# Mutating a minibinder against a Spirochaetia carbonic anhydrase/acetyltransferase

The target was a carbonic anhydrase/acetyltransferase from Spirochaetia, or possibly one domain of it.

Target sequence: MIYRFHDRLPDIAPDVFIAQSADVIGRVKIGAGSGIWFGCLIRGDVDEITIGERTNIQDLSIVHVTGGKYPTIIGDDCTLGHRVTVHGARLKNHAFLGIGSTVMDDCEIGEFAMLAAGSLLPPGKSIPDGMLAMGSPAKVIRPISDAEREMILRIPQTYARLAQEYRNAELVQPVQR

Starting binder: QSVRDLANELQDLVDSGASKEDIQAAYDKVSKAALEAVKNGEEPPTEDDLEDGETLVQAMFIDEDGDKYMFALIVKN

Here is the predicted structure of the unmutated complex.
């Protein structure tokens, strides 16, 4: 569902996929080609959320903010894996968050930076451009590999194409059971 | 040099803002030592081996034949 919160309505580009079970509330901007997958909660109530172009926010992910201190700003061509939490943080273009990871207030995820699956980035921490962090609490361990860079480039394209299939009523239809 | 000592050296380079080349070289030493430990039948560290200010990182290492091995690293916070 897409919700107004007070006088603030989400500003969503026309081609964006929003799954029917996803909730997008209030002060949220979503750029062209992006997808918000099933069961996601994008809640821009007490501060703003900006999501760039061709960014995929995969199933059951949560994006929230800390009112008056930490908005959430997610760039272009980002990937948030399944069941990711981003709270009051900034993700530069091509940031990659692995399945089940958590990014807390005042964090920054650099361009082509990667947080490994299941990892937690504590408040105020950063992952430099092109670096991989892992663990809970996460530590920067190495540069991303060439294969990881190729994956970071490919996944937004794959999800953008799949999102357009889900928007096509001839391909994806609810059934009465 | 132990996997633990090498992992600490890697983290010191990361924390000091070393170049990606130096960090990669330090990581390659960790990877080599971890693969040797696994192949020698060493048990990976567990949470019981942590000292104050340390964390356990589960990682996958790939040998020259493309075979994959899991091993744990102890890394300073």
């Amino acid at each position: 569902m897409i919700y107004r919160f007070h006088d603030r309505l989400p500003d969503i580009a026309p081609d964006v996929f929003i799954a029917q079970s996803a909730d997008v509330i209030g002060r949220v901007k979503i750029g062209a080609g992006s997808g918000i997958w099933f069961g996601c909660l994008i809640r821009g109530d007490v501060d703003e959320i900006t999501i760039g172009e061709r960014t995929n926010i995969q199933d059951l992910s949560i994006v929230h903010v800390t009112g008056g201190k930490y908005p959430t700003i997610i760039g272009d061509d980002c990937t948030l894996g399944h069941r990711v939490t981003v709270h009051g943080a900034r993700l530069k273009n091509h940031a990659f968050l692995g399945i089940g990871s958590t990014v807390m207030d005042d964090c920054e995820i650099g361009e082509f930076a990667m947080l490994a699956a299941g990892s937690l980035l504590p408040p105020g921490k950063s992952i430099p451009d092109g670096m991989l962090a892992m663990g809970s609490p996460a530590k920067v361990i190495r540069p991303i590999s060439d294969a990881e860079r190729e994956m970071i480039l490919r996944i937004p394209q794959t999800y953008a194409r799949l999102a357009q299939e889900y928007r096509n009523a001839e391909l994806v239809q609810p059934v009465q059971r | 040099q132990s996997v633990r000592d090498l992992a600490n050296e890697l983290q010191d380079l990361v924390d000091s803002g070393a170049s990606k080349e130096d960090i990669q070289a330090a990581y390659d030493k960790v990877s080599k030592a971890a693969l040797e430990a696994v192949k020698n039948g060493e048990e990976p560290p567990t949470e019981d081996d942590l000292e104050d200010g340390e964390t356990l990182v589960q990682a996958m290492f790939i040998d020259e034949d493309g075979d994959k091995y899991m091993f744990a690293l102890i890394v300073k916070n």

All structures and binding effects described here were predicted by computation, and none was measured in an experiment.

## 1. V57A

V57A was predicted to impair binding relative to the starting binder, which was the first template (the best design so far, on which each new one was built). Val57, on the binder's first strand, had rested against target Met134. The alanine design could not be placed reliably on the target, but the shorter side chain plausibly gave up hydrophobic contact with the methionine. Valine stayed.

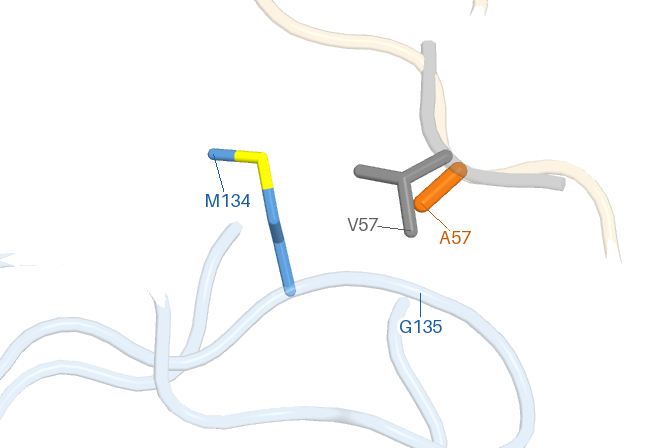
V57A overlaid on the template's pose, with the old side chain in gray, the new one in orange, and target Met134 and Gly135 in blue. Here and below, any dashes link polar atoms that lie close in one sampled model; the text goes by what most predictions agree on, which may be fewer bonds.

## 2. K20F

With K20F, predicted affinity decreased sharply. Lys20, on the binder's second helix, had hydrogen-bonded to the backbone of target Asp129 while lying against target Met131 and Pro143. No dependable binding pose emerged for the mutant. A phenyl ring offers plenty of nonpolar surface but cannot donate that hydrogen bond, which may have been the problem. The mutation was dropped.

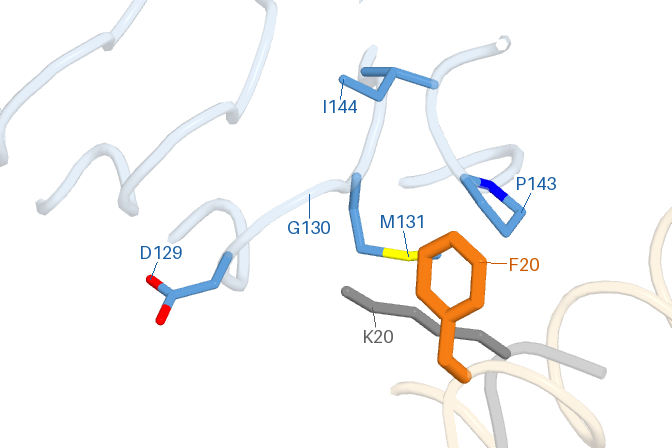
K20F beside target Asp129, Gly130, Met131, Pro143 and Ile144.

## 3. L10Y+Q58V

The L10Y+Q58V design was predicted to bind far more weakly than the template. Binder Leu10, on the first helix, had contacted target Ile141, whereas Gln58, on the first strand, only grazed target Met134. Tyrosine may have been too bulky for the leucine's place, but the new pose was uncertain and the two mutations could not be judged separately. Neither was kept.

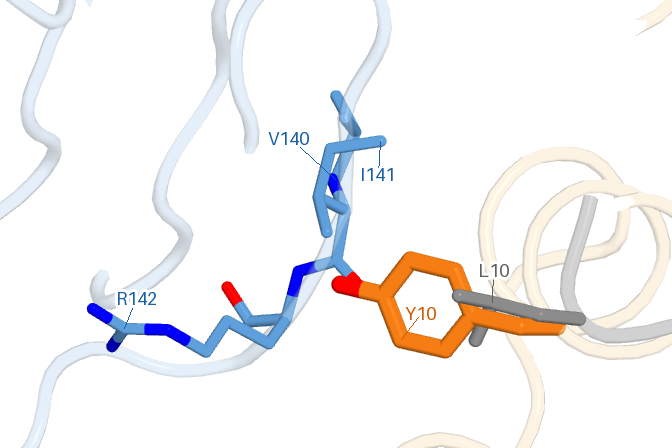
L10Y superimposed on the template's pose, near target Val140, Ile141 and Arg142.

## 4. Y27M

Y27M was expected to reduce affinity greatly. The ring of Tyr27, on the binder's second helix, had lain against target Ile141 and Arg142, and without it the binder found no convincing position. Methionine is hydrophobic too, but its thin, flexible chain was probably a poor substitute for a flat, rigid ring. The template kept tyrosine.

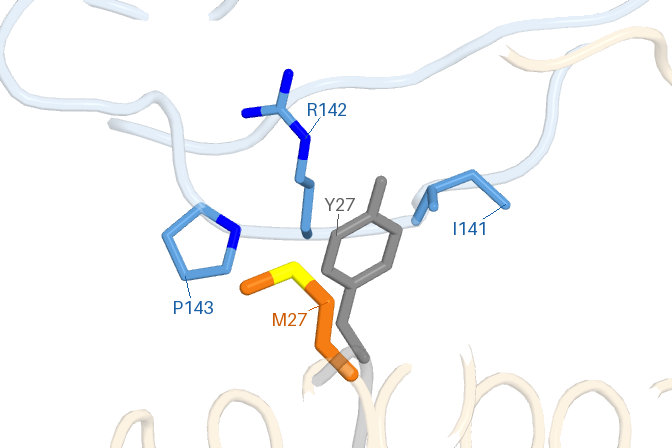
Y27M laid onto the template's pose, with target Ile141, Arg142 and Pro143.

## 5. I23L

I23L was predicted to impair binding severely. Ile23, also on the binder's second helix, had sat against target Met131, while the leucine design gave no trustworthy complex to inspect. The two side chains are equal in size and branch at different carbons, so the result suggested that shape mattered here as well as hydrophobicity. Isoleucine remained.

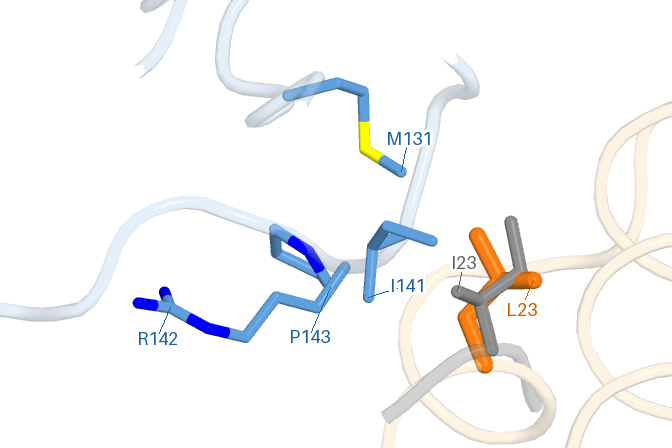
I23L overlaid on the template's pose, near target Met131, Ile141, Arg142 and Pro143.

## 6. Y27W

Predicted affinity decreased with Y27W. Binder Trp27 met target Ile141 and Arg142 just as tyrosine had, so the contacts alone did not explain the loss. It was milder than with methionine, which hinted that an aromatic ring did part of the job and that tyrosine had the more suitable shape. The template was unchanged.

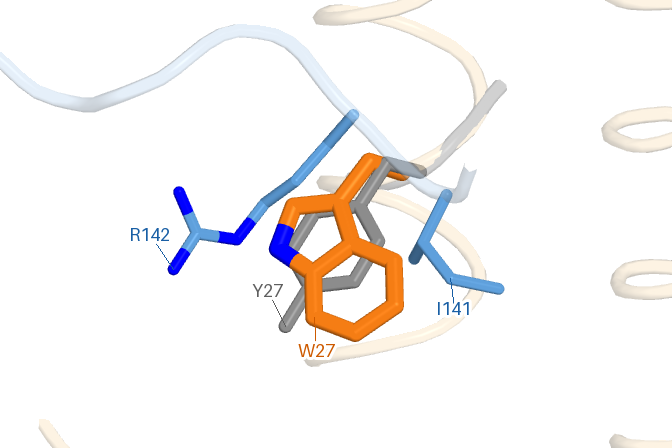
Y27W next to target Ile141 and Arg142.

## 7. Q58F

The Q58F design was predicted to bind more weakly and was set aside. Glutamine and phenylalanine at binder position 58 both just brushed target Met134. The ring therefore added hydrophobic surface without finding a substantial partner, though nothing in the contacts showed why it did worse.

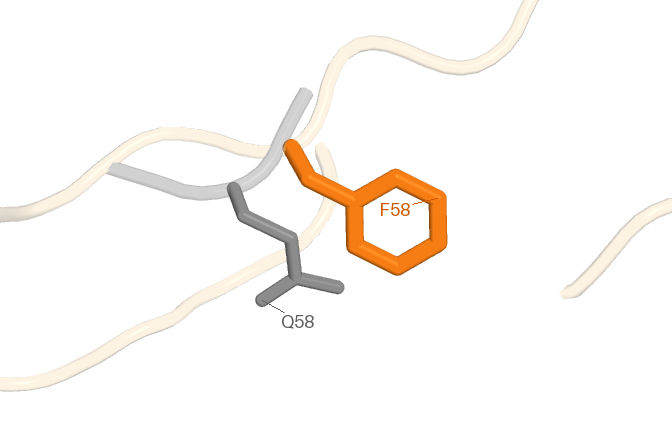
Q58F, with no target residue near enough to be drawn.

## 8. Q24Y

Q24Y was expected to reduce affinity by a wide margin. Gln24, on the binder's second helix, had leaned on target Pro143. Aromatic rings often stack well on proline, but this design had no well-defined pose, perhaps because the rigid ring could not fit where the slimmer glutamine had. Gln24 was retained.

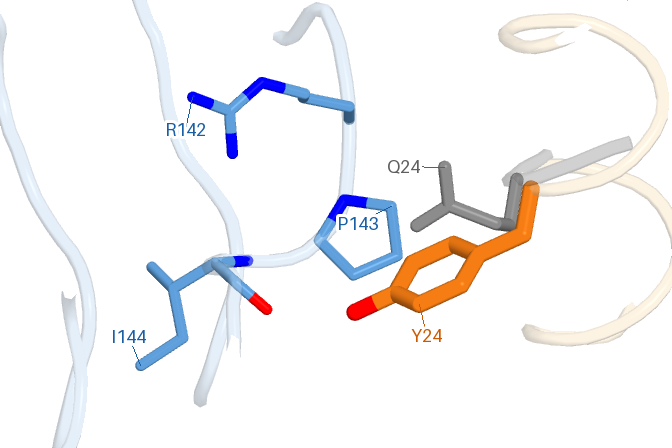
Q24Y superimposed on the template's pose, beside target Arg142, Pro143 and Ile144.

## 9. Q58K

Q58K was predicted to improve binding, and this design became the template. Binder Lys58 made only glancing contact with target Met134, as glutamine had, so direct contacts did not account for the gain. A flexible, charged side chain may simply have suited this position at the edge of the interface better than glutamine or phenylalanine.

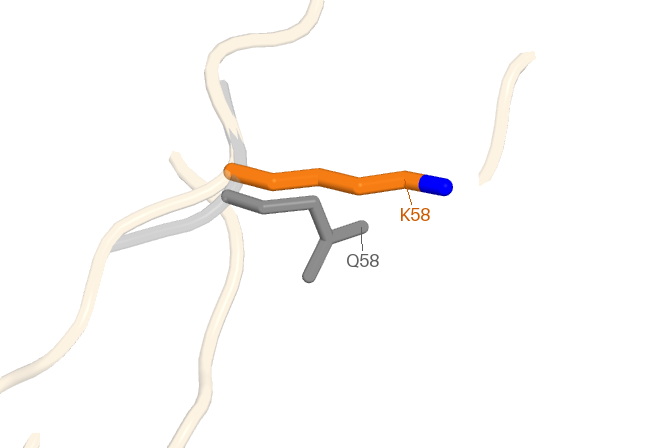
Q58K, with no target residue close enough to appear.

## 10. V57I

Adding V57I increased predicted affinity, and the mutation was carried forward. Binder Ile57 kept valine's contact with target Met134 and also reached target Lys139, whose long hydrocarbon stem can serve as a packing surface. Elsewhere, binder Gln11 gained a hydrogen bond to the backbone of target Val140.

Alanine, valine and isoleucine thus formed a consistent series, suggesting that there was room here for a larger aliphatic side chain. The new bond from the first helix may have reflected a small shift in how the whole binder sat.

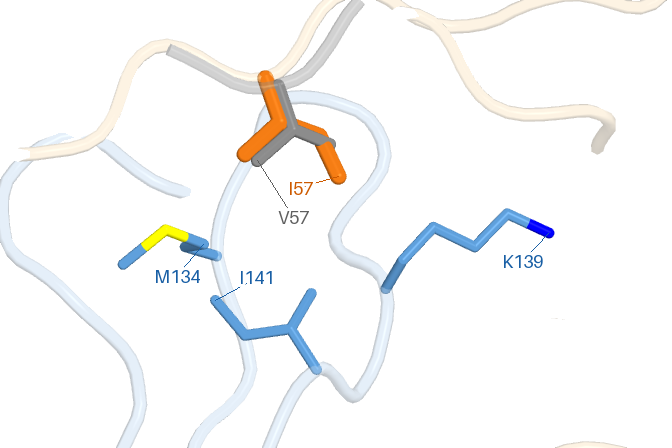
V57I among target Met134, Lys139 and Ile141.

## 11. T55Y

The T55Y design was predicted to bind more tightly and took over as the template. Thr55, on the binder's first strand, had touched only target Pro137. Tyrosine preserved that contact, hydrogen-bonded to the proline's backbone and extended to target Lys139, while binder Ile57 picked up target Gly135. A ring bearing a hydrogen-bond donor seemed well matched to this loop, since it could both cover nonpolar atoms and engage a backbone carbonyl.

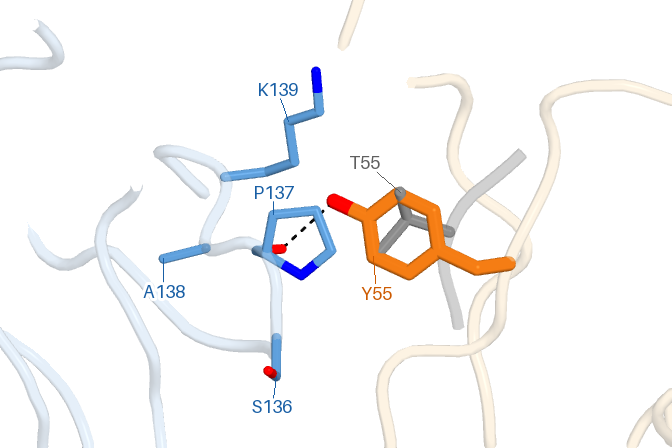
T55Y beside target Ser136, Pro137, Ala138 and Lys139.

## 12. K76Y+N77R

Predicted affinity decreased steeply with K76Y+N77R. Lys76, on the binder's second strand, had hydrogen-bonded through its backbone to target Lys139, and the terminal Asn77 had skimmed target Pro137 and Lys139. The double mutant's placement was unreliable. A side-chain swap need not break a backbone bond, so any disruption there was probably indirect, and neither mutation could be singled out. Both were discarded.

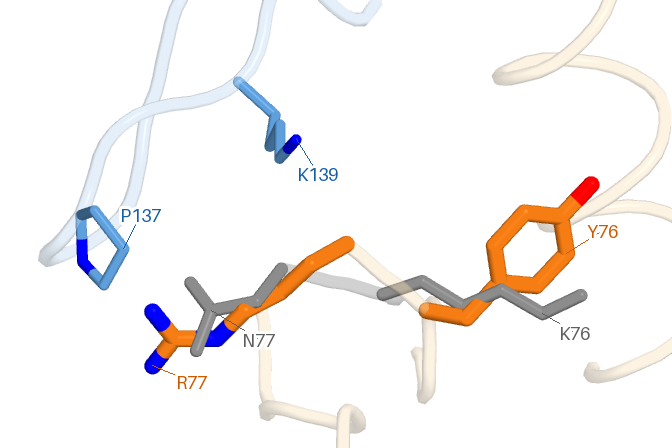
K76Y+N77R with target Pro137 and Lys139.

## 13. V75E

V75E was predicted to impair binding strongly and was not kept. In the template, Val75 on the binder's second strand lightly touched target Lys139. Glutamate near lysine can form a salt bridge, but no credible pose supported one here. Valine favors strand structure and costs little to shield from water, so a charged replacement may have unsettled the strand or its packing.

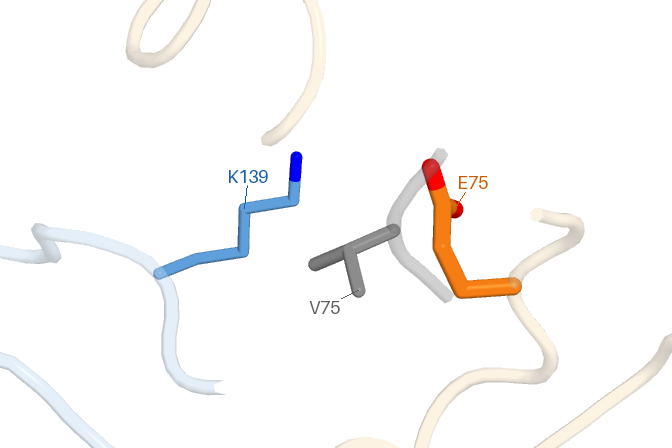
V75E laid onto the template's pose, next to target Lys139.

## 14. L10F+K20R+A59V

The L10F+K20R+A59V design was predicted to bind much more weakly. Binder Leu10 had contacted target Ile141, binder Lys20 had linked to the target's Asp129 backbone while touching Met131 and Pro143, and binder Ala59 had scarcely reached target Met134. The mutant complex was too uncertain to interpret. Both designs with an aromatic residue at position 10 fared badly, but each carried other mutations, so crowding there remained only a suspicion. The template stood.

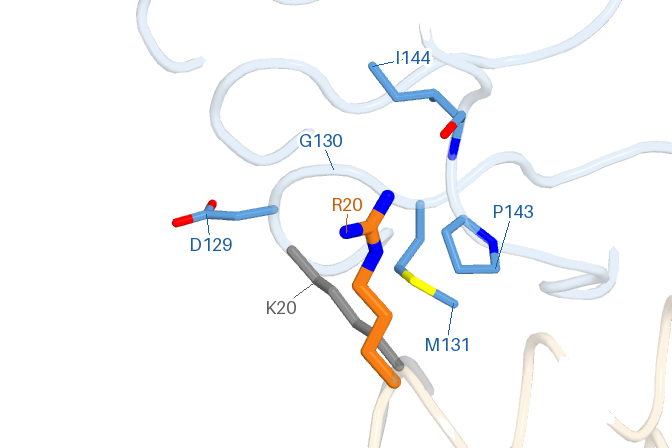
K20R overlaid on the template's pose, near target Asp129, Gly130, Met131, Pro143 and Ile144.

## 15. S16A+K20Q+L35V

S16A+K20Q+L35V was expected to enhance affinity, and all three mutations entered the template. Binder Gln20 maintained the hydrogen bond to the backbone of target Asp129 and the contact with Met131, but no longer lay against Pro143. Unlike phenylalanine, glutamine has an amide that can stand in for lysine as a donor.

Binder positions 16 and 35, on the first and second helices, had no consistent contact with the target before or after. They may have acted through the binder's fold, but the contacts did not reveal which mutation helped.

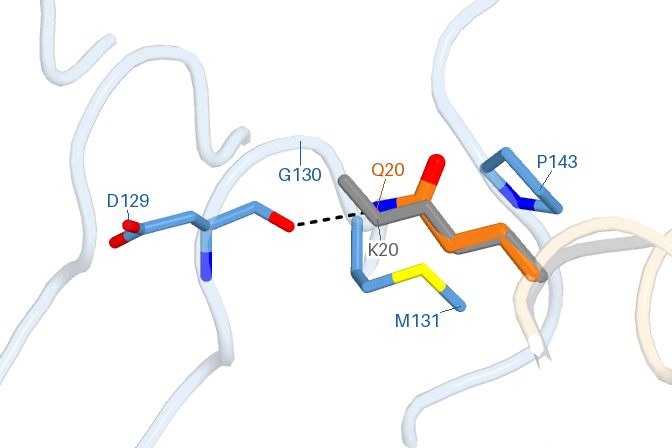
K20Q with target Asp129, Gly130, Met131 and Pro143.

## 16. Y55H+A59M

With Y55H+A59M, predicted affinity increased, and both mutations were kept. Binder His55, another ring able to donate a hydrogen bond, retained the bond to the backbone of target Pro137 and the packing against Pro137 and Lys139. On the same strand, Met59 settled against target Met134, which alanine had hardly reached. Binder Leu10 meanwhile lost its contact with target Ile141. Fuller coverage of Met134 was a plausible source of the gain, although neither mutation was tested alone.

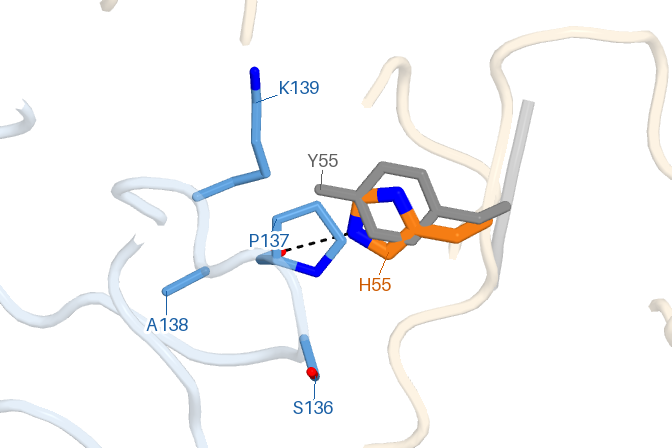
Y55H beside target Ser136, Pro137, Ala138 and Lys139.

## What this target wanted from a binder

Design 16 was the best overall and was predicted to bind far more tightly than the starting binder, from which it differed by S16A+K20Q+L35V+T55H+V57I+Q58K+A59M.

Final binder: QSVRDLANELQDLVDAGASQEDIQAAYDKVSKAAVEAVKNGEEPPTEDDLEDGEHLIKMMFIDEDGDKYMFALIVKN

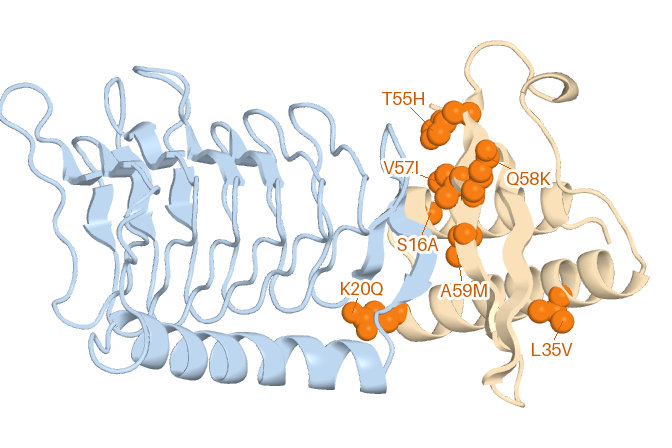
The whole final complex, with the target in pale blue, the binder in pale orange and the side chains that differ from the start as orange spheres.

The predictions favored a binder that packed against the target's nonpolar surfaces while hydrogen-bonding to its backbone. On the binder's first strand, that meant a ring with a donor at position 55 (histidine or tyrosine) facing target Pro137, and isoleucine at 57 across target Met134, Gly135 and Lys139. Methionine at 59 added to the cover on Met134, while the peripheral position 58 did best with lysine. On the second strand, Val75 and the backbone of Lys76 held target Lys139.

On the binder's second helix, the favored residues were a flexible donor at 20 (glutamine or lysine) for the backbone of target Asp129, isoleucine at 23 against Met131, glutamine at 24 against Pro143, and tyrosine at 27 over Ile141 and Arg142. From the first helix, Gln11 engaged target Lys139 and the Val140 backbone, and Val14 touched Val140, though neither binder residue was varied.

The predictions argued against phenylalanine at 20 or 58, tyrosine at 24, a shorter side chain at 57 and glutamate at 75. Aromatic residues at 10 and changes to the binder's last two residues were suspect, but only on evidence from combined mutations. Even the conservative I23L and Y27W were expected to reduce affinity, so the packing residues of the second helix were best left alone, and the clearest room for improvement lay along the first strand.